# An antibody interface on the aromatic face of a bacterial cold-shock domain

A lone tryptophan marked the binding site on the target, a bacterial protein containing a cold-shock domain (CSD). It lay on a β-sheet alongside phenylalanine, tyrosine and histidine side chains, bordered by loops carrying lysines and acidic residues.

Target sequence: MQRGVEGLAKGSVKWFDTKKGYGFIKQPDGEDIFVHYSGIDGDGFRSLRAGEPVEFEISDGPKGPQATHVVRAP

The binder was an antibody Fv, made of heavy and light variable domains.

Starting design: VH: EVQLVQSGAEVKKPGESLKISCKGSGYTNTWSEIGWVRQMPGKGLEWMGMILADYGETYYSEKFKVQVTISADKSISTAYLQWSSLKASDTAMYYCARTDLSLNEGLAYWGQGTLVTVSS VL: DIVMTQTPLSLSVTPGQPASISCRSSQSLLDENGYTRLHWYLQKPGQSPQLLIYEVSNRYSGVPDRFSGSGSGTDFTLKISRVEAEDVGVYYCMQSSHLPSTFGQGTKVEIK

In silico complex, binder last:
Amino acid sequence: MQRGVEGLAKGSVKWFDTKKGYGFIKQPDGEDIFVHYSGIDGDGFRSLRAGEPVEFEISDGPKGPQATHVVRAP
Amino acid sequence: EVQLVQSGAEVKKPGESLKISCKGSGYTNTWSEIGWVRQMPGKGLEWMGMILADYGETYYSEKFKVQVTISADKSISTAYLQWSSLKASDTAMYYCARTDLSLNEGLAYWGQGTLVTVSS
Amino acid sequence: DIVMTQTPLSLSVTPGQPASISCRSSQSLLDENGYTRLHWYLQKPGQSPQLLIYEVSNRYSGVPDRFSGSGSGTDFTLKISRVEAEDVGVYYCMQSSHLPSTFGQGTKVEIK
Repeated sequence: MQRGVEGLAKGSVKWFDTKKGYGFIKQPDGEDIFVHYSGIDGDGFRSLRAGEPVEFEISDGPKGPQATHVVRAP
Repeated sequence: EVQLVQSGAEVKKPGESLKISCKGSGYTNTWSEIGWVRQMPGKGLEWMGMILADYGETYYSEKFKVQVTISADKSISTAYLQWSSLKASDTAMYYCARTDLSLNEGLAYWGQGTLVTVSS
Repeated sequence: DIVMTQTPLSLSVTPGQPASISCRSSQSLLDENGYTRLHWYLQKPGQSPQLLIYEVSNRYSGVPDRFSGSGSGTDFTLKISRVEAEDVGVYYCMQSSHLPSTFGQGTKVEIK
């Protein structure tokens, strides 16, 4: 967990397209949030699988929020 | 309201370059792909490729991969389709189209089309 | 590339009668995420294409309920319960489940 991040978000992967390198995460009581592969923490091939539980930070941007520092949840 | 406005019709000769544009407006807080679709005279629709404009990432149909370049300038909400050397067989109507990725929709918004005529 | 095959390629319908268009894909359109991204578009004469149905069966906003989509796997159908004059044009199925996206060859619907 990174210091200074409050309200670390949780959700499950709605879909992720491994060829395009992006997808969306479904939040229990929030809007779906965009994730680009560059926002996924870890070594090697950075991708997600539908249904996978994840934790992430929300980063605001001009097109709306996106998920960053995305990691698999236990 | 989302609108896609394309640049005007073009009449060109073989070997000339061309860059046509697709300017979007009414985008609120949605992530999107901008796709390009060709329609040759009297023929059906062909998917050429797409761009995720905010990241500049592109994917092409193999048929078009070396024939065109898709790009975007997110600062002016514009996507481009570009030829370095036109052929007569490039004569067609070219549409840009956009999907709302968060809604998992198909190509919900279409430009009016740009007619490109290439004649020798 | 996934080949999308539409039947029939042309359809002439008496006003008020039903119409049915088939779309068959060369591979299953069920993607790795459990979605079937099969869409239907109408191109009216002289106009840009417009989205009718997305993800097999969902009507896009503003699309009349006489349009319905169904199917799974490789076989899909668009139905128009009662064809009206404004429904003339060319109908296309399109898959976006697998790159590259591909269109069917189109079905021209006319009123006789």

All structures and binding effects described here were predicted by a model, and none should be taken as an experimental result. Residues were numbered sequentially along each chain, without an antibody numbering scheme, and binder residues were labelled heavy or light. Each mutant was made from the current lead, the best design up to that point, and compared with it.

## The first and second heavy loops and the light-chain rim

The first mutant, heavy Thr30→Ile + heavy Tyr55→Thr + light Asn33→Tyr, was strongly disfavored by the calculation. In the starting design, heavy Tyr55 in CDR-H2 lay against target Phe34 and His36 and hydrogen-bonded to Gln66, while heavy Thr30 in CDR-H1 only grazed target Lys63. Light Asn33 in CDR-L1 rested on target Trp15 and Ala50 and bonded to the backbone of Phe16. The mutant could not be placed reliably on the target. Removing a ring on one side of the site and crowding a small polar position on the other were both plausible causes, and the starting design was kept.

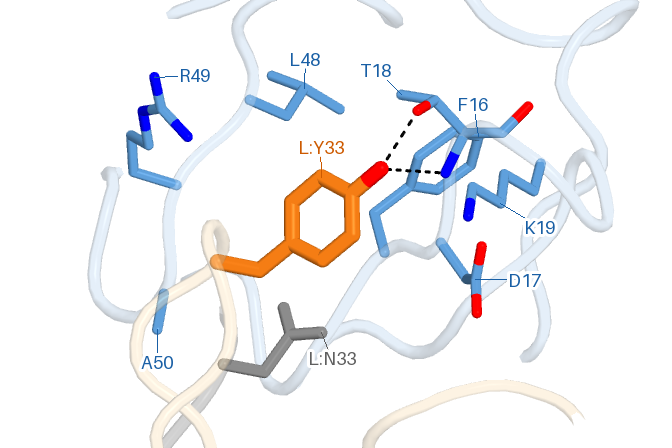
Light Asn33→Tyr near target Phe16, Asp17 and Ala50, with the old side chain in gray, the new one in orange and target residues in blue. Throughout, dashed lines are the polar contacts of just the one model drawn; the discussion ignores those that don't recur across predictions.

Predicted affinity was also much lower for heavy Trp31→Ser + heavy Leu52→Ile + heavy Tyr59→Asn. Heavy Trp31 in CDR-H1 had spanned target Phe34, Lys63 and Gln66. In CDR-H2, heavy Leu52 had touched target Tyr22, and heavy Tyr59 had lain along target Lys19 and Lys20, hydrogen-bonding to their backbone. No dependable binding orientation emerged. Replacing two large aromatics with small polar residues probably sacrificed much buried surface, although no single change could be blamed.

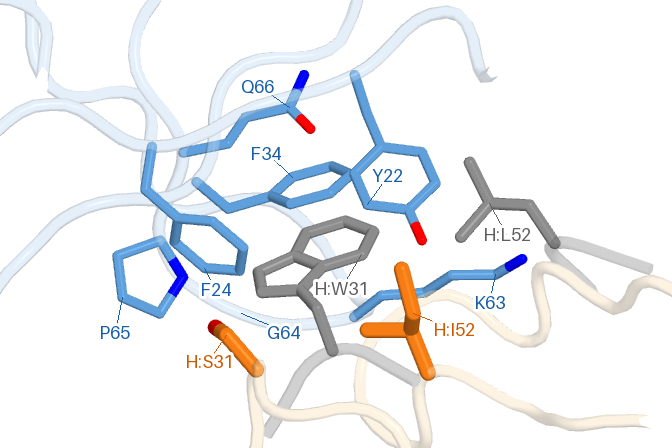
Heavy Trp31→Ser and heavy Leu52→Ile, with target Tyr22, Phe34, Lys63 and Gln66.

With heavy Asn29→Asp + heavy Glu33→Ile, both in CDR-H1, predicted affinity was essentially unchanged. Heavy residue 29 remained at the fringe, near target Lys63. Heavy Glu33 had formed a salt bridge with target Lys20 and a hydrogen bond with Tyr22, whereas isoleucine kept only the packing on Tyr22. Other groups appeared to compensate: heavy Glu105 bonded to target Tyr22, the backbone of light Ser96 to target Lys20, and heavy Glu57 to target Tyr37. Some packing on target Lys63 and Gln66 was lost. The salt bridge thus seemed replaceable in this setting, but the changes were not retained.

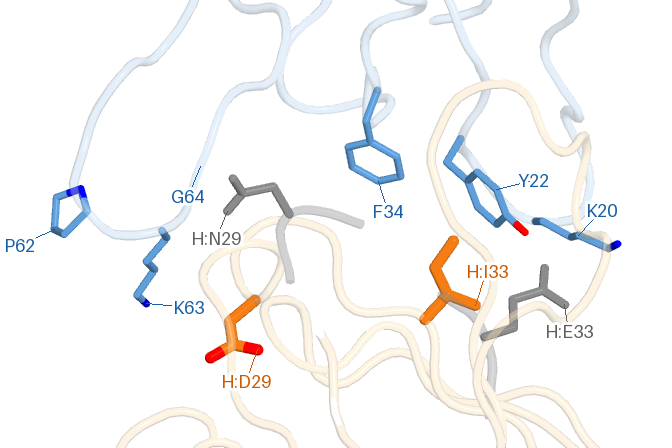
Heavy Glu33→Ile and heavy Asn29→Asp, with target Lys20, Tyr22, Lys63 and Gly64.

The modelled interface deteriorated with heavy Trp31→Phe + heavy Glu33→Val + heavy Tyr59→Asp. The phenylalanine settled among target Tyr22, Phe24 and Phe34 but lacked the tryptophan's reach to Lys63 and Gln66. Valine touched target Tyr22 without the glutamate's polar bonds, and aspartate had no persistent contact where tyrosine had held the target's Lys19–Lys20 loop. Weakening the hold on that loop from two positions at once may have outweighed small gains elsewhere.

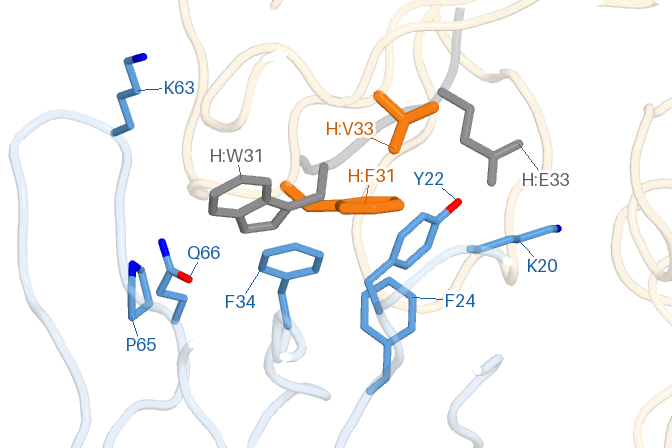
Heavy Trp31→Phe and heavy Glu33→Val beside target Lys20, Tyr22, Phe24 and Phe34.

## CDR-H3 and its neighbours over the aromatic sheet

The single change heavy Glu105→Arg was computed to be favorable. Neither side chain at this CDR-H3 position made lasting contact with the target, so the effect appeared indirect. Nearby, heavy Leu101 gained packing on target Trp15 and heavy Ser102 gained a backbone hydrogen bond to target Lys14, while heavy Glu33 lost its packing on target Lys20 but kept the salt bridge. Reversing the charge may have helped the loop sit closer to the strand bearing the tryptophan. This mutant became the current lead.

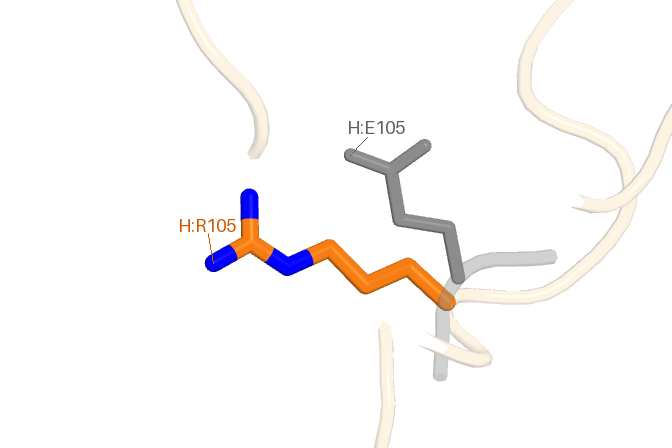
Heavy Glu105→Arg, with no target residue close enough to be drawn.

Heavy Thr28→Asn + heavy Gly56→Ser + heavy Ser102→Ala was much less likely to bind, by the model. Alanine preserved both the backbone bond to target Lys14 and the packing on Phe24, and the other two positions had no stable target contact before or after. The losses arose in CDR-H2, on either side of heavy residue 56: heavy Tyr55 gave up its bond to target Gln66, and heavy Glu57 left target His36. Glycine permits backbone angles that serine disfavors, so a distorted turn was a reasonable inference, though that change was never tested alone.

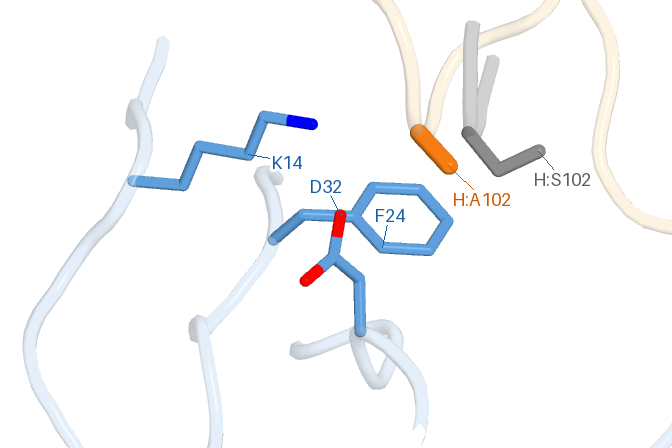
Heavy Ser102→Ala, with target Lys14, Phe24 and Asp32.

After heavy Asn104→Gly, the modelled interface deteriorated sharply. In the current lead, this CDR-H3 asparagine lay against target Trp15, and glycine left no side chain to do so. The binder shifted on the target, losing the contacts of heavy Leu101 with target Trp15, heavy Ser102 with target Lys14, and heavy Trp31 with target Phe24. The asparagine therefore seemed to help position much more of the interface than it touched.

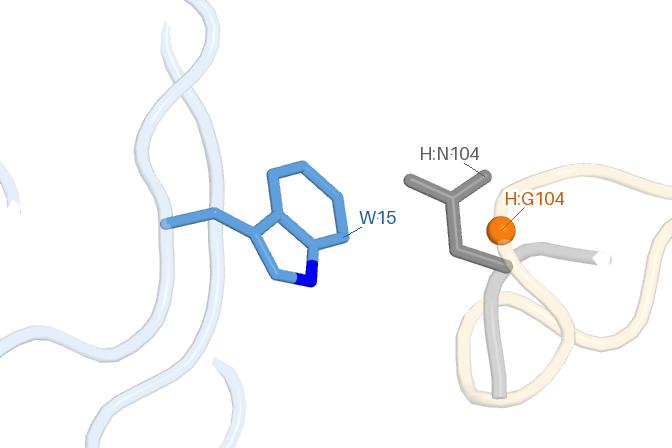
Heavy Asn104→Gly beside target Trp15.

Heavy Trp31→Tyr was computed to be about neutral. Tyrosine kept the contacts with target Phe34 and Lys63, traded Phe24 and Gln66 for Pro62 and Gly64, and hydrogen-bonded to the Gly64 backbone. Heavy Asp54 also gained a salt bridge with target Lys63. Another large ring with a polar group could apparently bridge the sheet and this loop about as well, and the current lead kept its tryptophan.

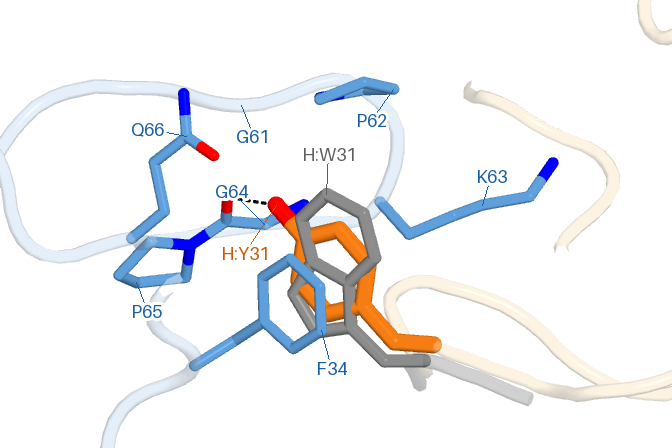
Heavy Trp31→Tyr, with target Phe34 and the segment from Gly61 to Gln66.

The calculation strongly disfavored heavy Glu33→Leu + heavy Ser102→Gly + heavy Asn104→Ser. The original residues had engaged target Lys20 and Tyr22, Lys14 and Phe24, and Trp15, respectively. No trustworthy complex was obtained, so the new contacts could not be read. The sensitivity already seen at heavy position 104 made that change a suspect, and a glycine at heavy position 102 may have loosened CDR-H3 further.

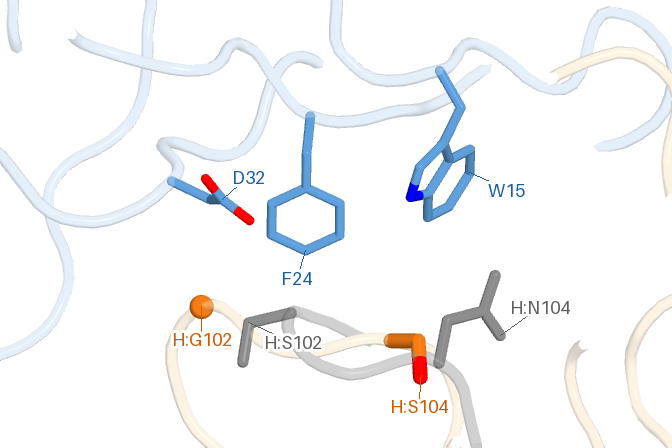
Heavy Ser102→Gly and heavy Asn104→Ser, with target Trp15, Phe24 and Asp32.

For heavy Ser102→Phe, predicted affinity was lower. The new ring packed against target Phe24 and Asp32, but the backbone bond to target Lys14 disappeared, as did the contact between heavy Leu101 and target Trp15. These were the interactions that had arrived with heavy Arg105. Accommodating a rigid, bulky ring probably drew the loop away from that strand, and the ring offered no polar partner to the nearby acidic residues.

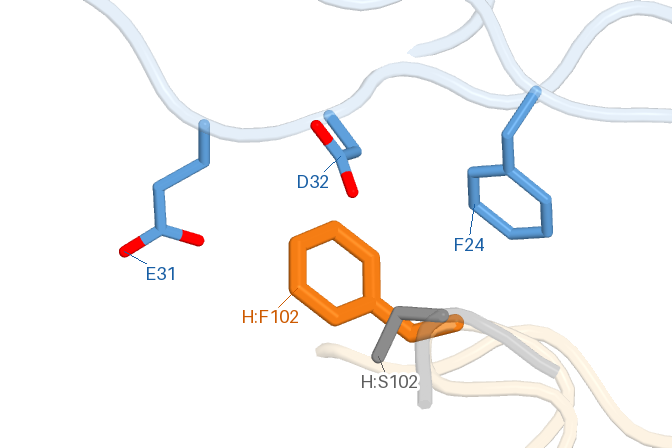
Heavy Ser102→Phe near target Phe24, Glu31 and Asp32.

## Around target Trp15 and Phe24

Light Asn33→Thr was computed to be highly unfavorable. Threonine still touched target Trp15, but lost the contact with Ala50 and the hydrogen bond to the Phe16 backbone. Although both residues are small and polar, the asparagine amide extends farther than the hydroxyl of a β-branched threonine. The position seemed to need a hydrogen-bonding group at a particular distance, which also fitted the poor result for the mutant carrying the much larger tyrosine there.

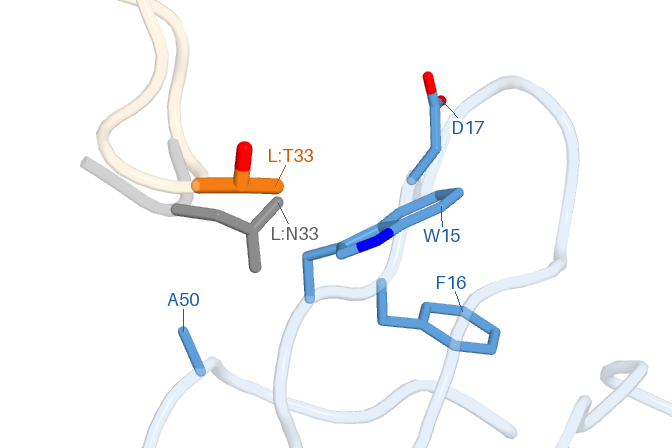
Light Asn33→Thr, with target Trp15, Phe16, Asp17 and Ala50.

Heavy Asn104→Arg made the design less likely to bind, by the model. Arginine maintained the packing on target Trp15 but brought a positive charge close to target Lys14, and repulsion was the likely cost. The penalty was smaller than with glycine, suggesting that the position was best served by a side chain that covered the tryptophan without adding positive charge.

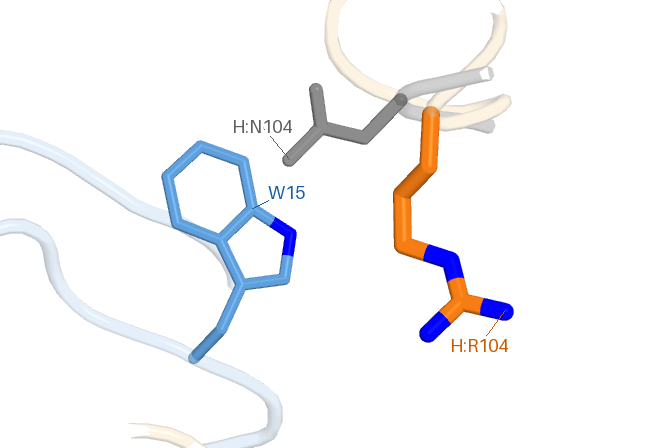
Heavy Asn104→Arg beside target Trp15.

Predicted affinity fell steeply with heavy Glu33→Gln + heavy Met50→Leu + heavy Leu101→Tyr. Heavy Leu101 had sat at the centre of the aromatic patch, against target Trp15, Tyr22 and Phe24, whereas heavy Met50 in CDR-H2 had only brushed target Lys20 and Tyr22. The model found no convincing arrangement for the mutant. Tyrosine may have been too large for the leucine's place, and glutamine lacked the charge that had paired with target Lys20, but these effects could not be separated.

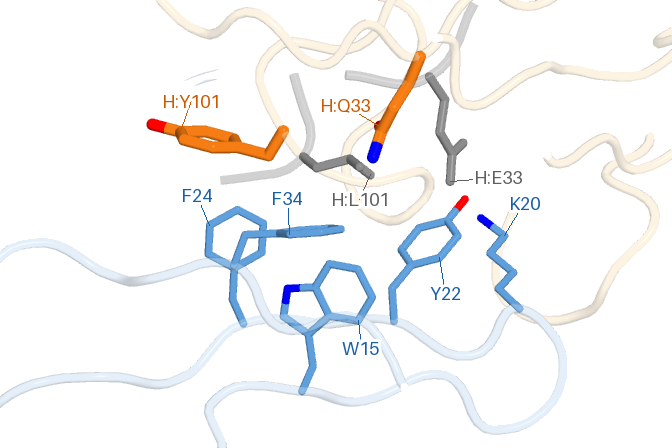
Heavy Leu101→Tyr and heavy Glu33→Gln, laid onto the earlier design's pose, with target Trp15, Lys20, Tyr22 and Phe24.

Heavy Ser102→Lys + heavy Ala108→Glu, both in CDR-H3, was favored by the calculation. Lysine retained the backbone bond to target Lys14 and the packing on Phe24, then extended along Asp32 to form a salt bridge with Glu31. Unlike phenylalanine, its flexible chain could apparently reach the acidic loop without disturbing the backbone. Heavy residue 108 had no sustained target contact in either form. The contacts pointed to the lysine, although an indirect contribution from the glutamate could not be excluded. Both changes joined heavy Arg105 in the current lead.

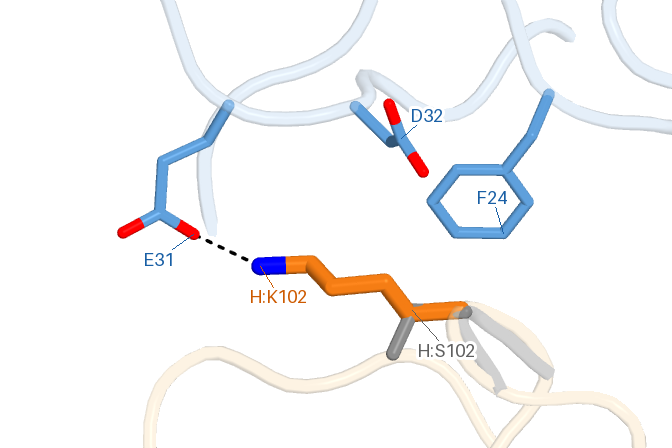
Heavy Ser102→Lys near target Phe24, Glu31 and Asp32.

## The flanking loops at target Lys63 and Lys20

The modelled interface improved with heavy Ser32→Ala + heavy Ile34→Asp + heavy Asp54→Asn. In CDR-H2, the aspartate had simply leaned on target Lys63, whereas asparagine, which can donate a hydrogen bond, engaged that residue's backbone. Neither altered CDR-H1 position held the target before or after. Their neighbour heavy Trp31, however, gained packing on target Gly64 and Pro65 and a bond to the Pro65 backbone, while heavy Glu33 lost its packing on target Tyr22. The changes may together have reseated CDR-H1, and all three were carried into the current lead without their shares being known.

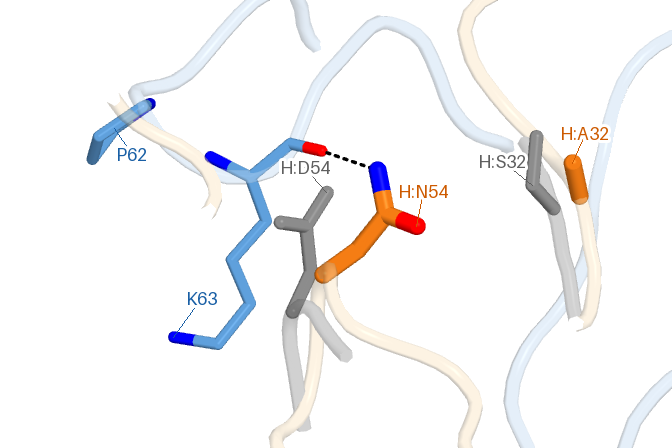
Heavy Asp54→Asn and heavy Ser32→Ala, with target Pro62 and Lys63.

Heavy Tyr55→Phe left predicted affinity about the same. Removing the hydroxyl ended the hydrogen bond to target Gln66, and heavy Trp31 also lost contact with that residue. The ring nevertheless stayed on target His36 and Lys63 and added Phe34. Aromatic packing thus appeared to matter more than the hydroxyl at this position. The tyrosine remained in the current lead.

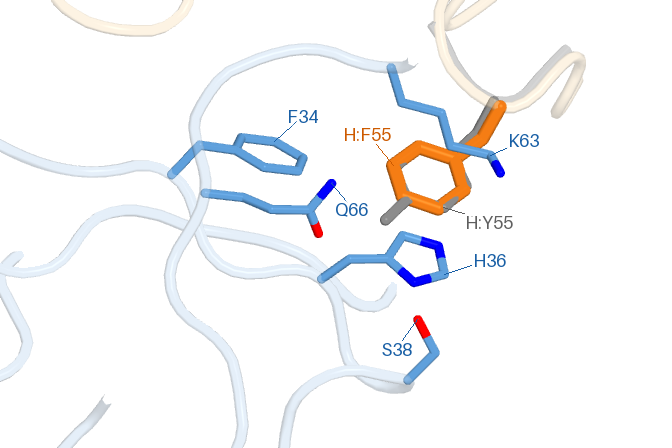
Heavy Tyr55→Phe among target Phe34, His36, Lys63 and Gln66.

The calculation neither favored nor disfavored heavy Thr30→Tyr + light Glu32→Gly + light Leu99→Val. Tyrosine lay on target Gly64 and Pro65, where threonine had scarcely reached the proline. In CDR-L1, glycine forfeited the glutamate's packing and hydrogen bonds with target Thr18, but also removed a negative charge from beside target Asp17. In CDR-L3, valine touched target Lys19 and Lys20 as leucine had. Gains and losses may have cancelled, and the changes were not adopted.

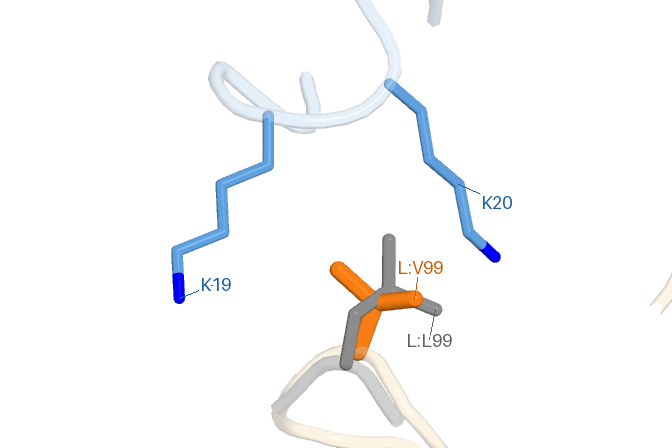
Light Leu99→Val beside target Lys19 and Lys20.

Heavy Thr30→Leu + heavy Trp31→Ile + heavy Tyr55→His was computed to be unfavorable. Leucine found no regular partner on the target, and histidine preserved the tyrosine's contacts, including the bond to target Gln66. Isoleucine still reached target Phe24 and Phe34 but lost the whole stretch from Lys63 to Gln66, including the bond to the Pro65 backbone. Loss of the broad indole was the most plausible cause, though the change was not isolated.

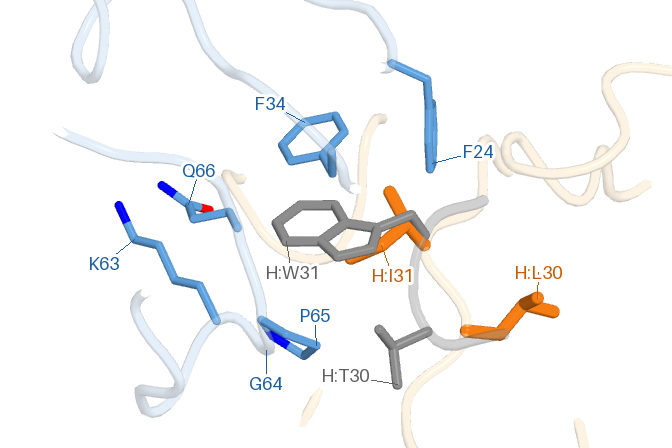
Heavy Trp31→Ile and heavy Thr30→Leu, with target Phe24, Phe34 and the segment from Lys63 to Gln66.

## The interface as a whole

The best design carried heavy Ser32→Ala + heavy Ile34→Asp + heavy Asp54→Asn + heavy Ser102→Lys + heavy Glu105→Arg + heavy Ala108→Glu, with an unchanged light chain. It was strongly favored over the starting design by the calculation, and its interface was predicted with confidence.

Final design: VH: EVQLVQSGAEVKKPGESLKISCKGSGYTNTWAEDGWVRQMPGKGLEWMGMILANYGETYYSEKFKVQVTISADKSISTAYLQWSSLKASDTAMYYCARTDLKLNRGLEYWGQGTLVTVSS VL: DIVMTQTPLSLSVTPGQPASISCRSSQSLLDENGYTRLHWYLQKPGQSPQLLIYEVSNRYSGVPDRFSGSGSGTDFTLKISRVEAEDVGVYYCMQSSHLPSTFGQGTKVEIK

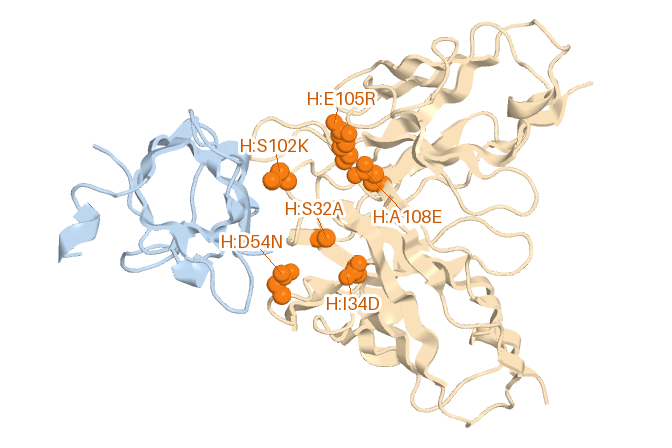
The final complex, with the target in pale blue, the binder in pale orange and the side chains that differ from the start as orange spheres.

The predictions favored a binder that covered the aromatic sheet and hydrogen-bonded to the backbone around it. At the centre, the aliphatic heavy Leu101 lay on target Trp15, Tyr22 and Phe24. Neutral amides at heavy Asn104 and light Asn33 also met the tryptophan, and single replacements of either lowered predicted affinity. Toward the target's Lys63 loop, heavy position 31 suited a large aromatic able to hydrogen-bond, either tryptophan or tyrosine, while heavy position 55 accepted its ring with or without the hydroxyl.

At the margins, the favored combinations placed a flexible positive side chain at heavy position 102, facing target Glu31 and Asp32, and an amide at heavy position 54, facing the backbone of target Lys63. Arginine was preferred to glutamate at heavy position 105, apparently through its effect on CDR-H3. The predictions argued against glycine or arginine at heavy position 104, threonine at light position 33 and a bulky ring at heavy position 102. Less certainly, because the evidence came from combined changes, they also argued against shrinking heavy Trp31, Tyr55 or Tyr59 to non-aromatic residues, enlarging heavy Leu101, or replacing heavy Gly56.